# Mutational analysis of a nanobody designed against a universal stress protein

The target was a universal stress protein from Bacillota.

Target sequence: MYNKILLATDGSEHSIRAASHAISLAQVDNGMIDIVYVVDGETSKSDVLHSVDKYEVKKEREEMLQPIKMKIESAGIASELHLLHGEPGPTIVEFANENHYDLVVVGSRGLNKLQTLVIGSVSHKVMKRVDCPVLVIK

Starting nanobody, numbered sequentially along the chain: QVKLEESGGGLVQAGGSLRLSCAASGRPLSDYDVGWFRQTPGKERELVAAINWDIGTTHYADSVKGRFTISRDNAKSTVYLQMNSLKPEDTAVYYCAAVSDTEIKLYWGPGTQVTVSS

This is the structural model for those sequences.
């Protein structure tokens, strides 16, 4: 049923709950789960303008997501981590459709002061435009 | 908070065996998935083996499949890594790490050195 699952995460604690649901679904069909984290354009520009070491920033973001990756892999599920750049909603939609995922899983509460704006924008765009079913974890 | 301590590291000849232990305190080990990572200087930590807390499902990196076995003894609050047929490439600091279902955080032990001589 769900063989190729995309977990869209912002690195928050809601992401670990979303991962647990994705794991349960993937185990039914011995599926895989890929993790996507989108760095928006404002953050990317800020990193460059402040002369931030790109290698260290990439490493830090990968380490932030390592607990989720370990949780998936400890359940015997293959996973890949994807760090993408762009607007979160459109970028997730494009990646999910181009790579033919069977399910997209998003959390609803991973965003601090931006949660209301991003949740409304990202979740709604994902639900409307992704070619596959979407599971929103509150 | 869970506290982890590794033991069992040391110097061993190629082809030899070691058993690493990861003892947990502070919280029950049954609340956590546990993994062993290793790191060589200048490289990222690499997940070597992991065990799921609930059903005991295991995962191994391709580089250690068939040679390493992860196991758990809940009564002793300990996770083991049995390392057989060791190669010089297995030389690294080995860390145990734990993750729960309620936090996006890895809890790390201080690490134990494994050195495999040719």
């Amino acid at each position: 049923m769900y063989n190729k699952i995309l977990l869209a995460t912002d690195g928050s604690e809601h992401s670990i709950r979303a991962a647990s649901h994705a794991i349960s679904l993937a185990q039914v069909d011995n599926g895989m789960i890929d993790i996507v984290y989108v760095v928006d354009g404002e953050t990317s520009k800020s990193d460059v303008l402040h002369s931030v070491d790109k290698y260290e920033v990439k490493k830090e973001r990968e380490e932030m997501l390592q607990p989720i990756k370990m949780k998936i892999e400890s359940a015997g599920i293959a996973s890949e981590l994807h760090l993408l750049h762009g607007e979160p909603g459109p970028t997730i939609v494009e990646f999910a459709n181009e790579n033919h995922y069977d399910l997209v899983v998003v959390g609803s509460r991973g965003l601090n002061k931006l949660q209301t704006l991003v949740i409304g924008s990202v979740s709604h765009k994902v639900m409307k435009r992704v070619d596959c079913p979407v599971l929103v974890i509150k | 908070q869970v506290k982890l301590e590794e033991s069992g590291g040391g110097l061993v000849q190629a082809g030899g065996s070691l058993r690493l232990s990861c003892a947990a305190s502070g919280r029950p080990l049954s609340d956590y998935d546990v993994g062993w990572f290793r790191q060589t200087p200048g490289k990222e930590r690499e997940l070597v083996a992991a065990i799921n807390w609930d059903i005991g499902t295991t995962h191994y990196a391709d580089s250690v499949k068939g040679r390493f076995t992860i196991s758990r003894d809940n009564a002793k609050s300990t996770v083991y890594l049995q390392m057989n047929s060791l190669k010089p490439e297995d030389t690294a600091v080995y860390y145990c790490a734990a993750v729960s279902d309620t936090e996006i955080k890895l809890y790390w032990g201080p690490g134990t050195q494994v050195t495999v001589s040719s």

The structures and binding effects described here, however plausible, were computed rather than measured.

## 1. Positions 33 and 55

The first design changed the nanobody from D to A at position 33 in CDR1 and from I to L at position 55 in CDR2. It was predicted to destabilize the complex relative to the starting sequence, which remained the incumbent. One mutation removed a negative charge and the other moved a hydrophobic branch point. Neither nanobody could be placed reliably on the target, so contacts offered no explanation.

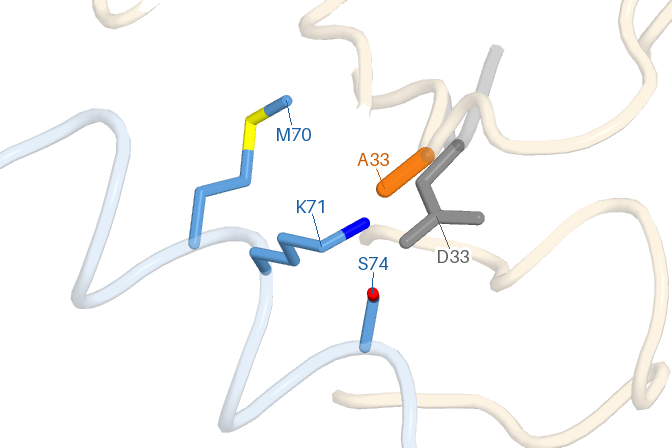
D to A at position 33 with target M70, K71 and S74, showing the old side chain in gray, the new one in orange and target residues in blue. Only one of the repeated predictions is pictured each time, with dashes for its possible hydrogen bonds; the discussion ignores those that don't recur across predictions.

## 2. Positions 33, 34 and 55

Combining D to A at position 33 and I to L at position 55 with V to L at position 34 was also predicted to destabilize the complex. The additional mutation enlarged a CDR1 side chain that usually faces the nanobody core. The binding mode remained uncertain, as did the reason for the loss.

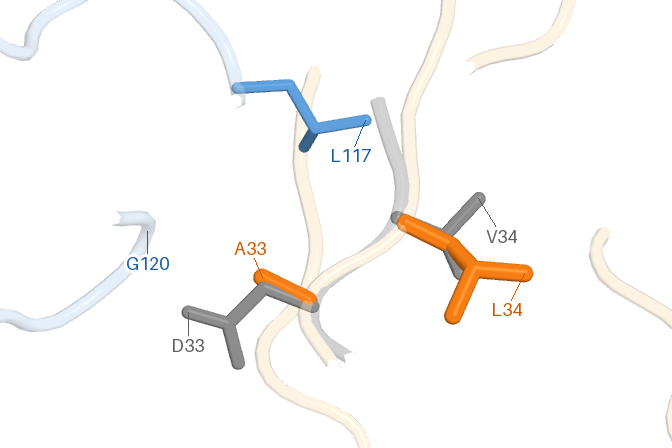
D to A at position 33 and V to L at position 34 with target L117 and G120, the old binder superimposed on the new pose.

## 3. Positions 52 and 104

N to D at position 52 in CDR2, together with I to F at position 104 in CDR3, gave a predicted destabilization. The pair introduced a charge and an aromatic ring, but without a dependable model of the interface their effects could not be separated.

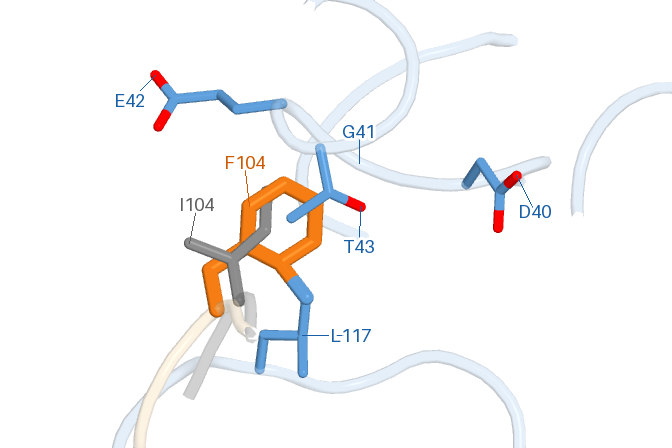
I to F at position 104 with target D40, G41, E42, T43 and L117, the old binder superimposed on the new pose.

## 4. Positions 52 and 102

This design carried N to A at position 52 and T to V at position 102, and was predicted to destabilize the complex. Both mutations removed hydrogen-bonding groups, from CDR2 and CDR3 respectively. Whether those groups had partners on the target was unresolved.

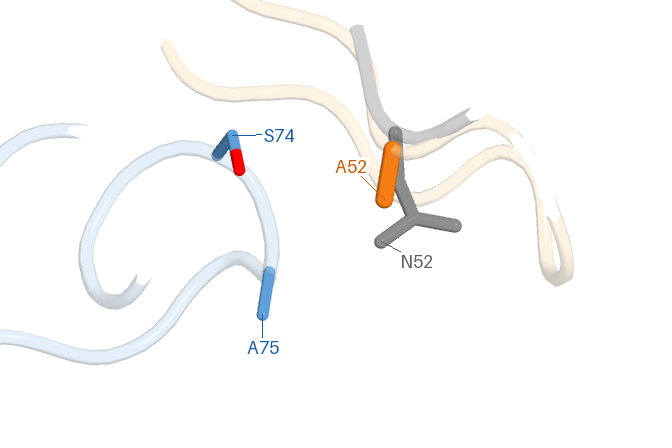
N to A at position 52 with target S74 and A75.

## 5. Positions 28, 52 and 104

Destabilization was predicted when P to T at position 28 accompanied N to D at position 52 and I to F at position 104. Replacing proline can loosen a loop, but this CDR1 change neither lifted the other two above the incumbent nor produced a trustworthy pose.

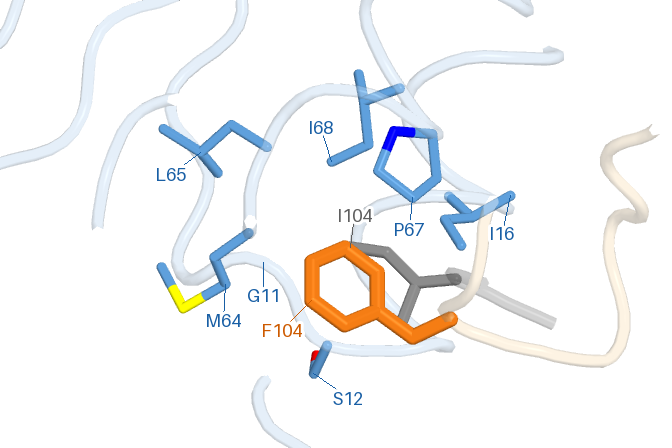
I to F at position 104 with target residues including G11, I16, L65 and P67.

## 6. Positions 31 and 104

D to T at position 31 and I to F at position 104 were together expected to destabilize the complex. Here the aromatic ring came with one fewer acidic residue in CDR1. The nanobody's placement was again too doubtful to reveal a cause.

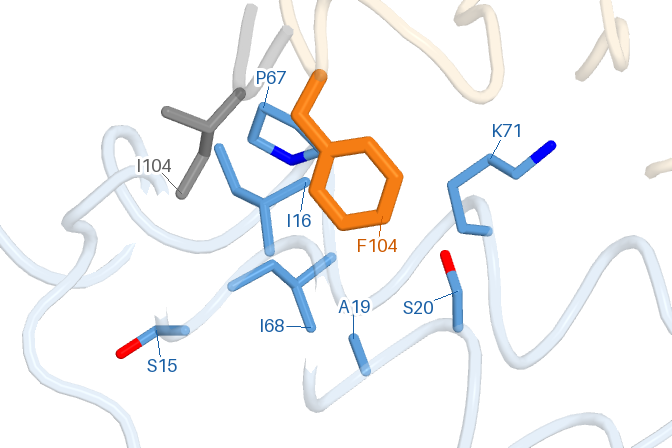
I to F at position 104 with target residues including I16, A19, P67 and K71.

## 7. Positions 33 and 104

With D to H at position 33 and I to T at position 104, the complex was predicted to be less stable than the incumbent's. CDR1 exchanged a carboxylate for an imidazole ring, while CDR3 lost hydrophobic surface. Neither change could be tied to a reliable contact.

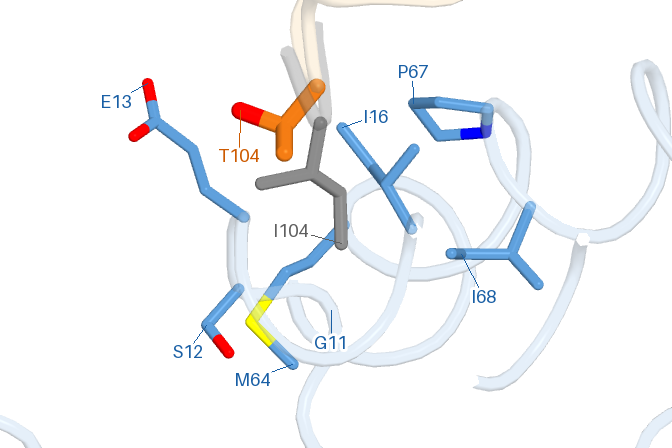
I to T at position 104 with target residues including S12, I16, M64 and I68.

## 8. Positions 33 and 105

Mutating D to Q at position 33 and K to Y at position 105 was predicted to destabilize the complex. Neutral side chains replaced an acid in CDR1 and a base in CDR3, yet no well-defined interface emerged to interpret.

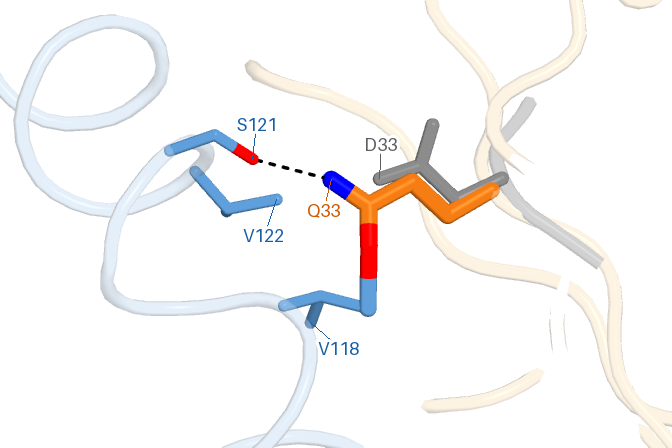
D to Q at position 33 with target V118, S121 and V122, the old binder superimposed on the new pose.

## 9. Positions 50, 99 and 103

A to L at position 50, V to I at position 99 and E to D at position 103 were jointly computed to destabilize the complex. They added hydrophobic bulk to CDR2 and CDR3 and shortened an acidic CDR3 side chain. The geometry stayed too uncertain to explain this, and the starting sequence was retained.

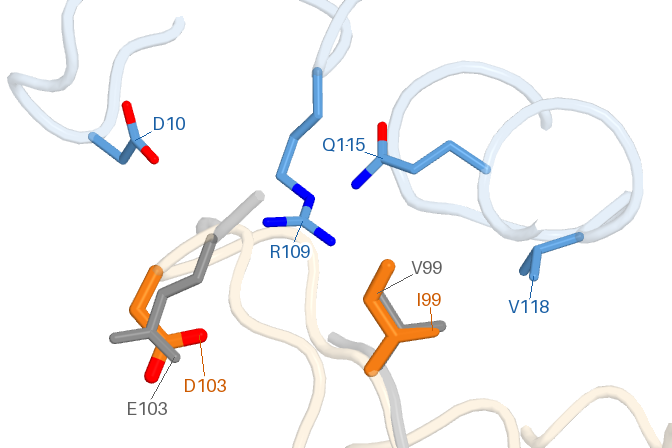
V to I at position 99 and E to D at position 103 with target D10, R109, Q115 and V118, the old binder superimposed on the new pose.

## 10. Positions 55 and 104

I to L at position 55 and I to F at position 104 were together predicted to stabilize the complex, and this design became the incumbent.

Unlike its parent, it adopted an interpretable pose. Binder F104 lay against target loop residues G11 and S12 and helical residues E13, I16, L65, P67 and I68. A broad, rigid ring plausibly suited this largely nonpolar patch. Binder L55 only grazed target Q27. Although the contacts pointed to F104, neither mutation was tested alone and both had appeared in unfavorable designs, so the gain could be assigned only to the pair.

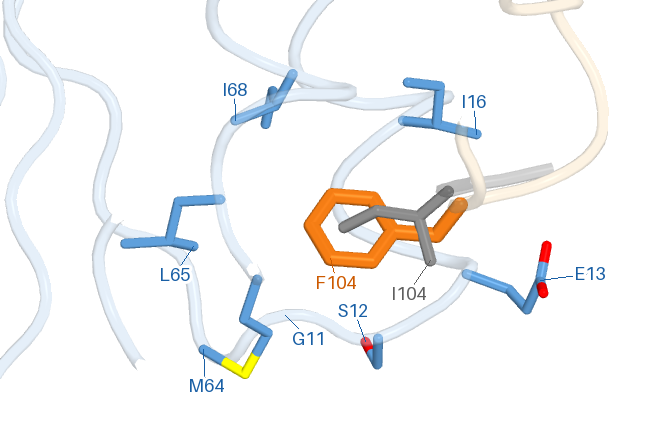
I to F at position 104 with target G11, S12, E13, I16, M64, L65 and I68.

## 11. Positions 50 and 52

Introduced into the new incumbent, A to S at position 50 and N to D at position 52 were predicted to destabilize the complex greatly. Both original CDR2 residues had rested against target S74, and the backbone of binder N52 had hydrogen-bonded to the backbone of that serine. The variant had no dependable pose. The cost of partly burying a new charge at position 52 was one possible cause, although the serine at position 50 could also have contributed.

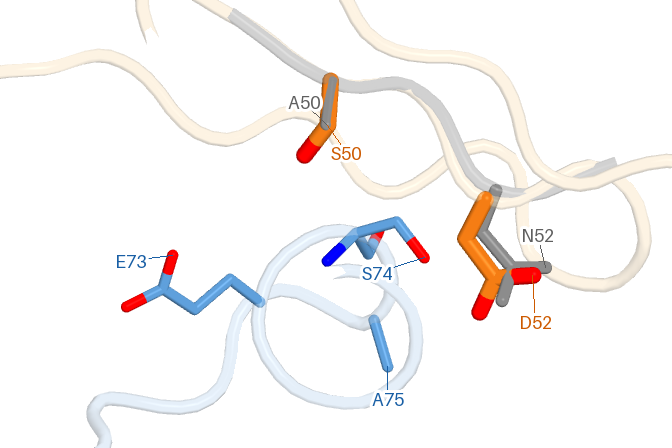
N to D at position 52 and A to S at position 50 with target E73, S74 and A75, the variant overlaid on the earlier design's pose.

## 12. Positions 97 and 101

A large destabilization was predicted for A to I at position 97 combined with D to E at position 101, both in CDR3. In the incumbent, binder A97 lightly brushed target M70, and binder D101 formed a salt bridge with target K71. The mutant could no longer be placed with confidence. Because glutamate preserved the charge, shape seemed the likelier problem: isoleucine may have crowded the loop's base, or the longer acid may have misaligned the salt bridge.

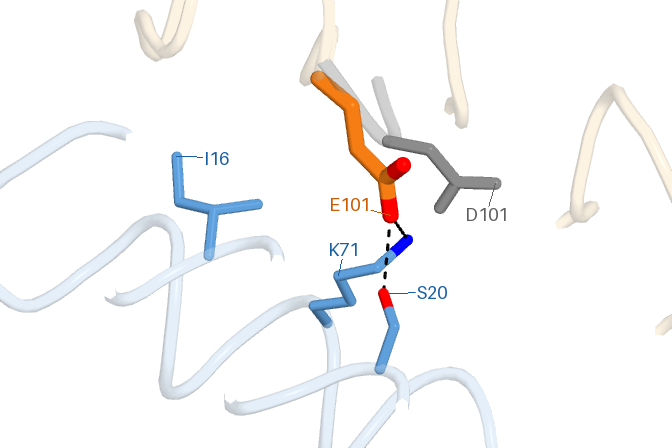
D to E at position 101 with target I16, S20 and K71.

## 13. Positions 104 and 105

Changing F to L at position 104 and K to E at position 105 was predicted to destabilize the complex severely. Binder F104 had covered the patch around target I16 and I68, whereas binder K105 had scarcely reached target P67. The defined binding mode disappeared. Leucine may have been too small to replace the ring, though the neighboring charge reversal could not be excluded as a cause.

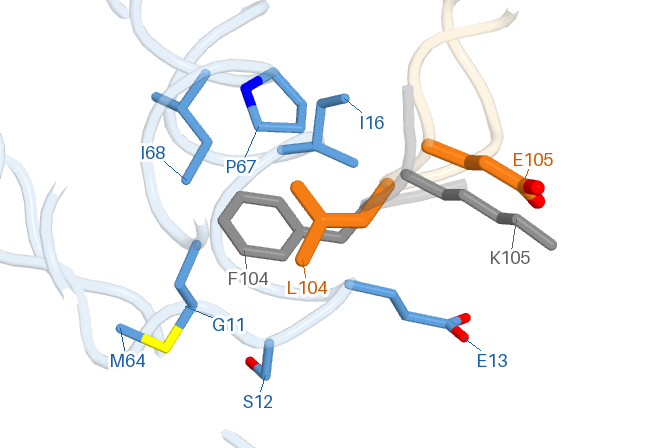
F to L at position 104 and K to E at position 105 with target residues including E13, I16, P67 and I68.

## 14. Positions 31, 33 and 50

D to T at position 31, D to A at position 33 and A to S at position 50 were predicted to stabilize the complex greatly. All three were carried forward.

Binder D31 had lacked a persistent contact, whereas T31 formed a backbone hydrogen bond with target K71. Binder D33 had made a salt bridge with target K71 and a hydrogen bond to target S74; A33 gave up both and only skimmed target M70, K71 and S74. Binder residue 50 shifted its packing from target S74 to M70. Elsewhere, binder F37 gained contact with target Q66, binder E44 was no longer near the like-charged target E62, and binder V99 lost contact with target M70.

Removing the two carboxylates may have lowered the cost of shedding water and let the nanobody settle differently along the helix. No single mutation could be credited, however. Each had appeared in an unfavorable design, suggesting that its value depended on the surrounding sequence.

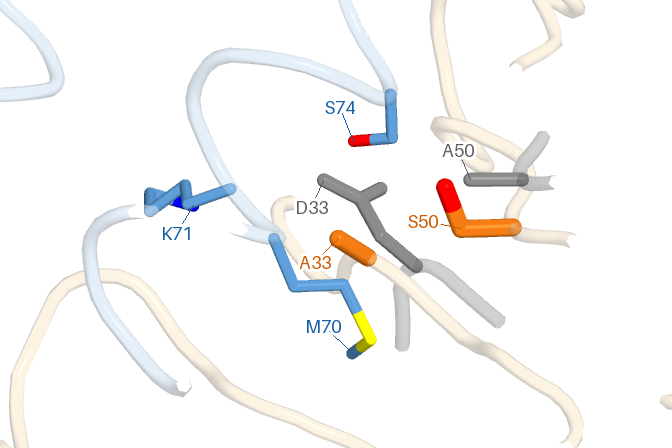
D to A at position 33 and A to S at position 50 with target M70, K71 and S74.

## 15. Positions 99 and 100

With V to W at position 99 and S to Y at position 100, the predicted complex was far less stable than the incumbent's. Binder V99 had fitted against target I16, P67 and K71, while binder S100 made marginal contact with target I16 and K71. The variant lacked a credible pose, perhaps because two large aromatic side chains overfilled the space between CDR3 and the target helices.

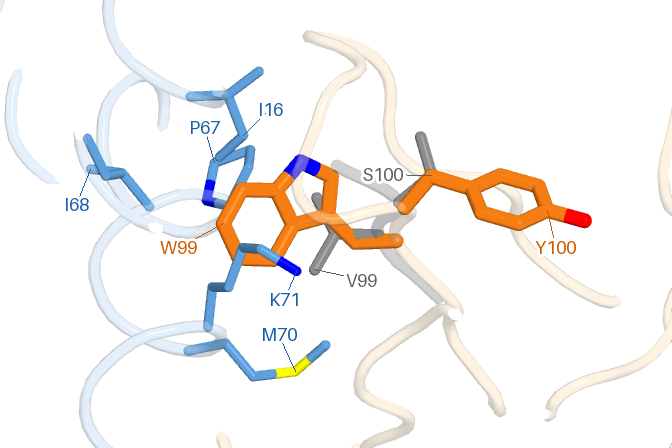
V to W at position 99 and S to Y at position 100 with target I16, P67, I68, M70 and K71, the variant overlaid on the earlier design's pose.

## What the predictions favored

Design 14 was the best overall, differing from the start by T31, A33, S50, L55 and F104. Its complex was predicted to be far more stable than the original, although the interface was modelled with only moderate confidence.

Final sequence: QVKLEESGGGLVQAGGSLRLSCAASGRPLSTYAVGWFRQTPGKERELVASINWDLGTTHYADSVKGRFTISRDNAKSTVYLQMNSLKPEDTAVYYCAAVSDTEFKLYWGPGTQVTVSS

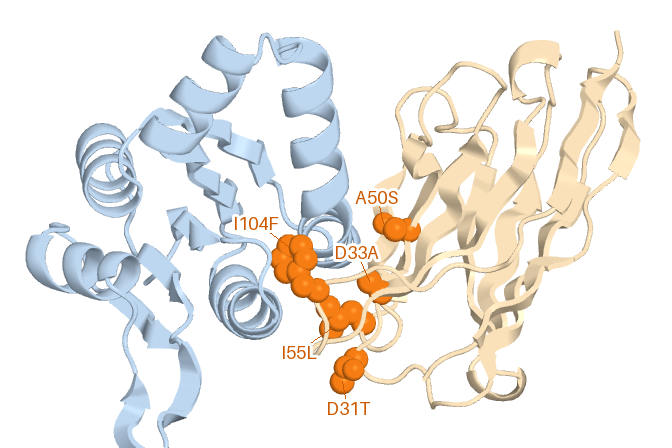
The whole final complex, with the target in pale blue, the binder in pale orange and side chains differing from the start as orange spheres.

The predictions favored a hydrophobic CDR3 face: an aromatic ring at position 104 against the patch around target G11, I16, L65 and I68, a compact valine at 99, and leucine at 106 against target Q66, P67 and M70. Binder framework residues F37 and L47 also covered target M70, while binder E44 formed a salt bridge with target K59 despite lying near target E63.

In CDR1, small neutral residues at 31 and 33 were preferred beside target K71, in combination with serine at 50. Around the helix end, binder N52 met target S74, binder L55 met target A75, binder H59 met target E73, and binder T57 hydrogen-bonded to the target S74 backbone.

The predictions disfavored designs with an acid or alanine at 52, added bulk across 97 and 99 to 101, or a smaller residue at 104 paired with an acid at 105. Because mutations were always tested together, these preferences applied most securely to the combinations examined.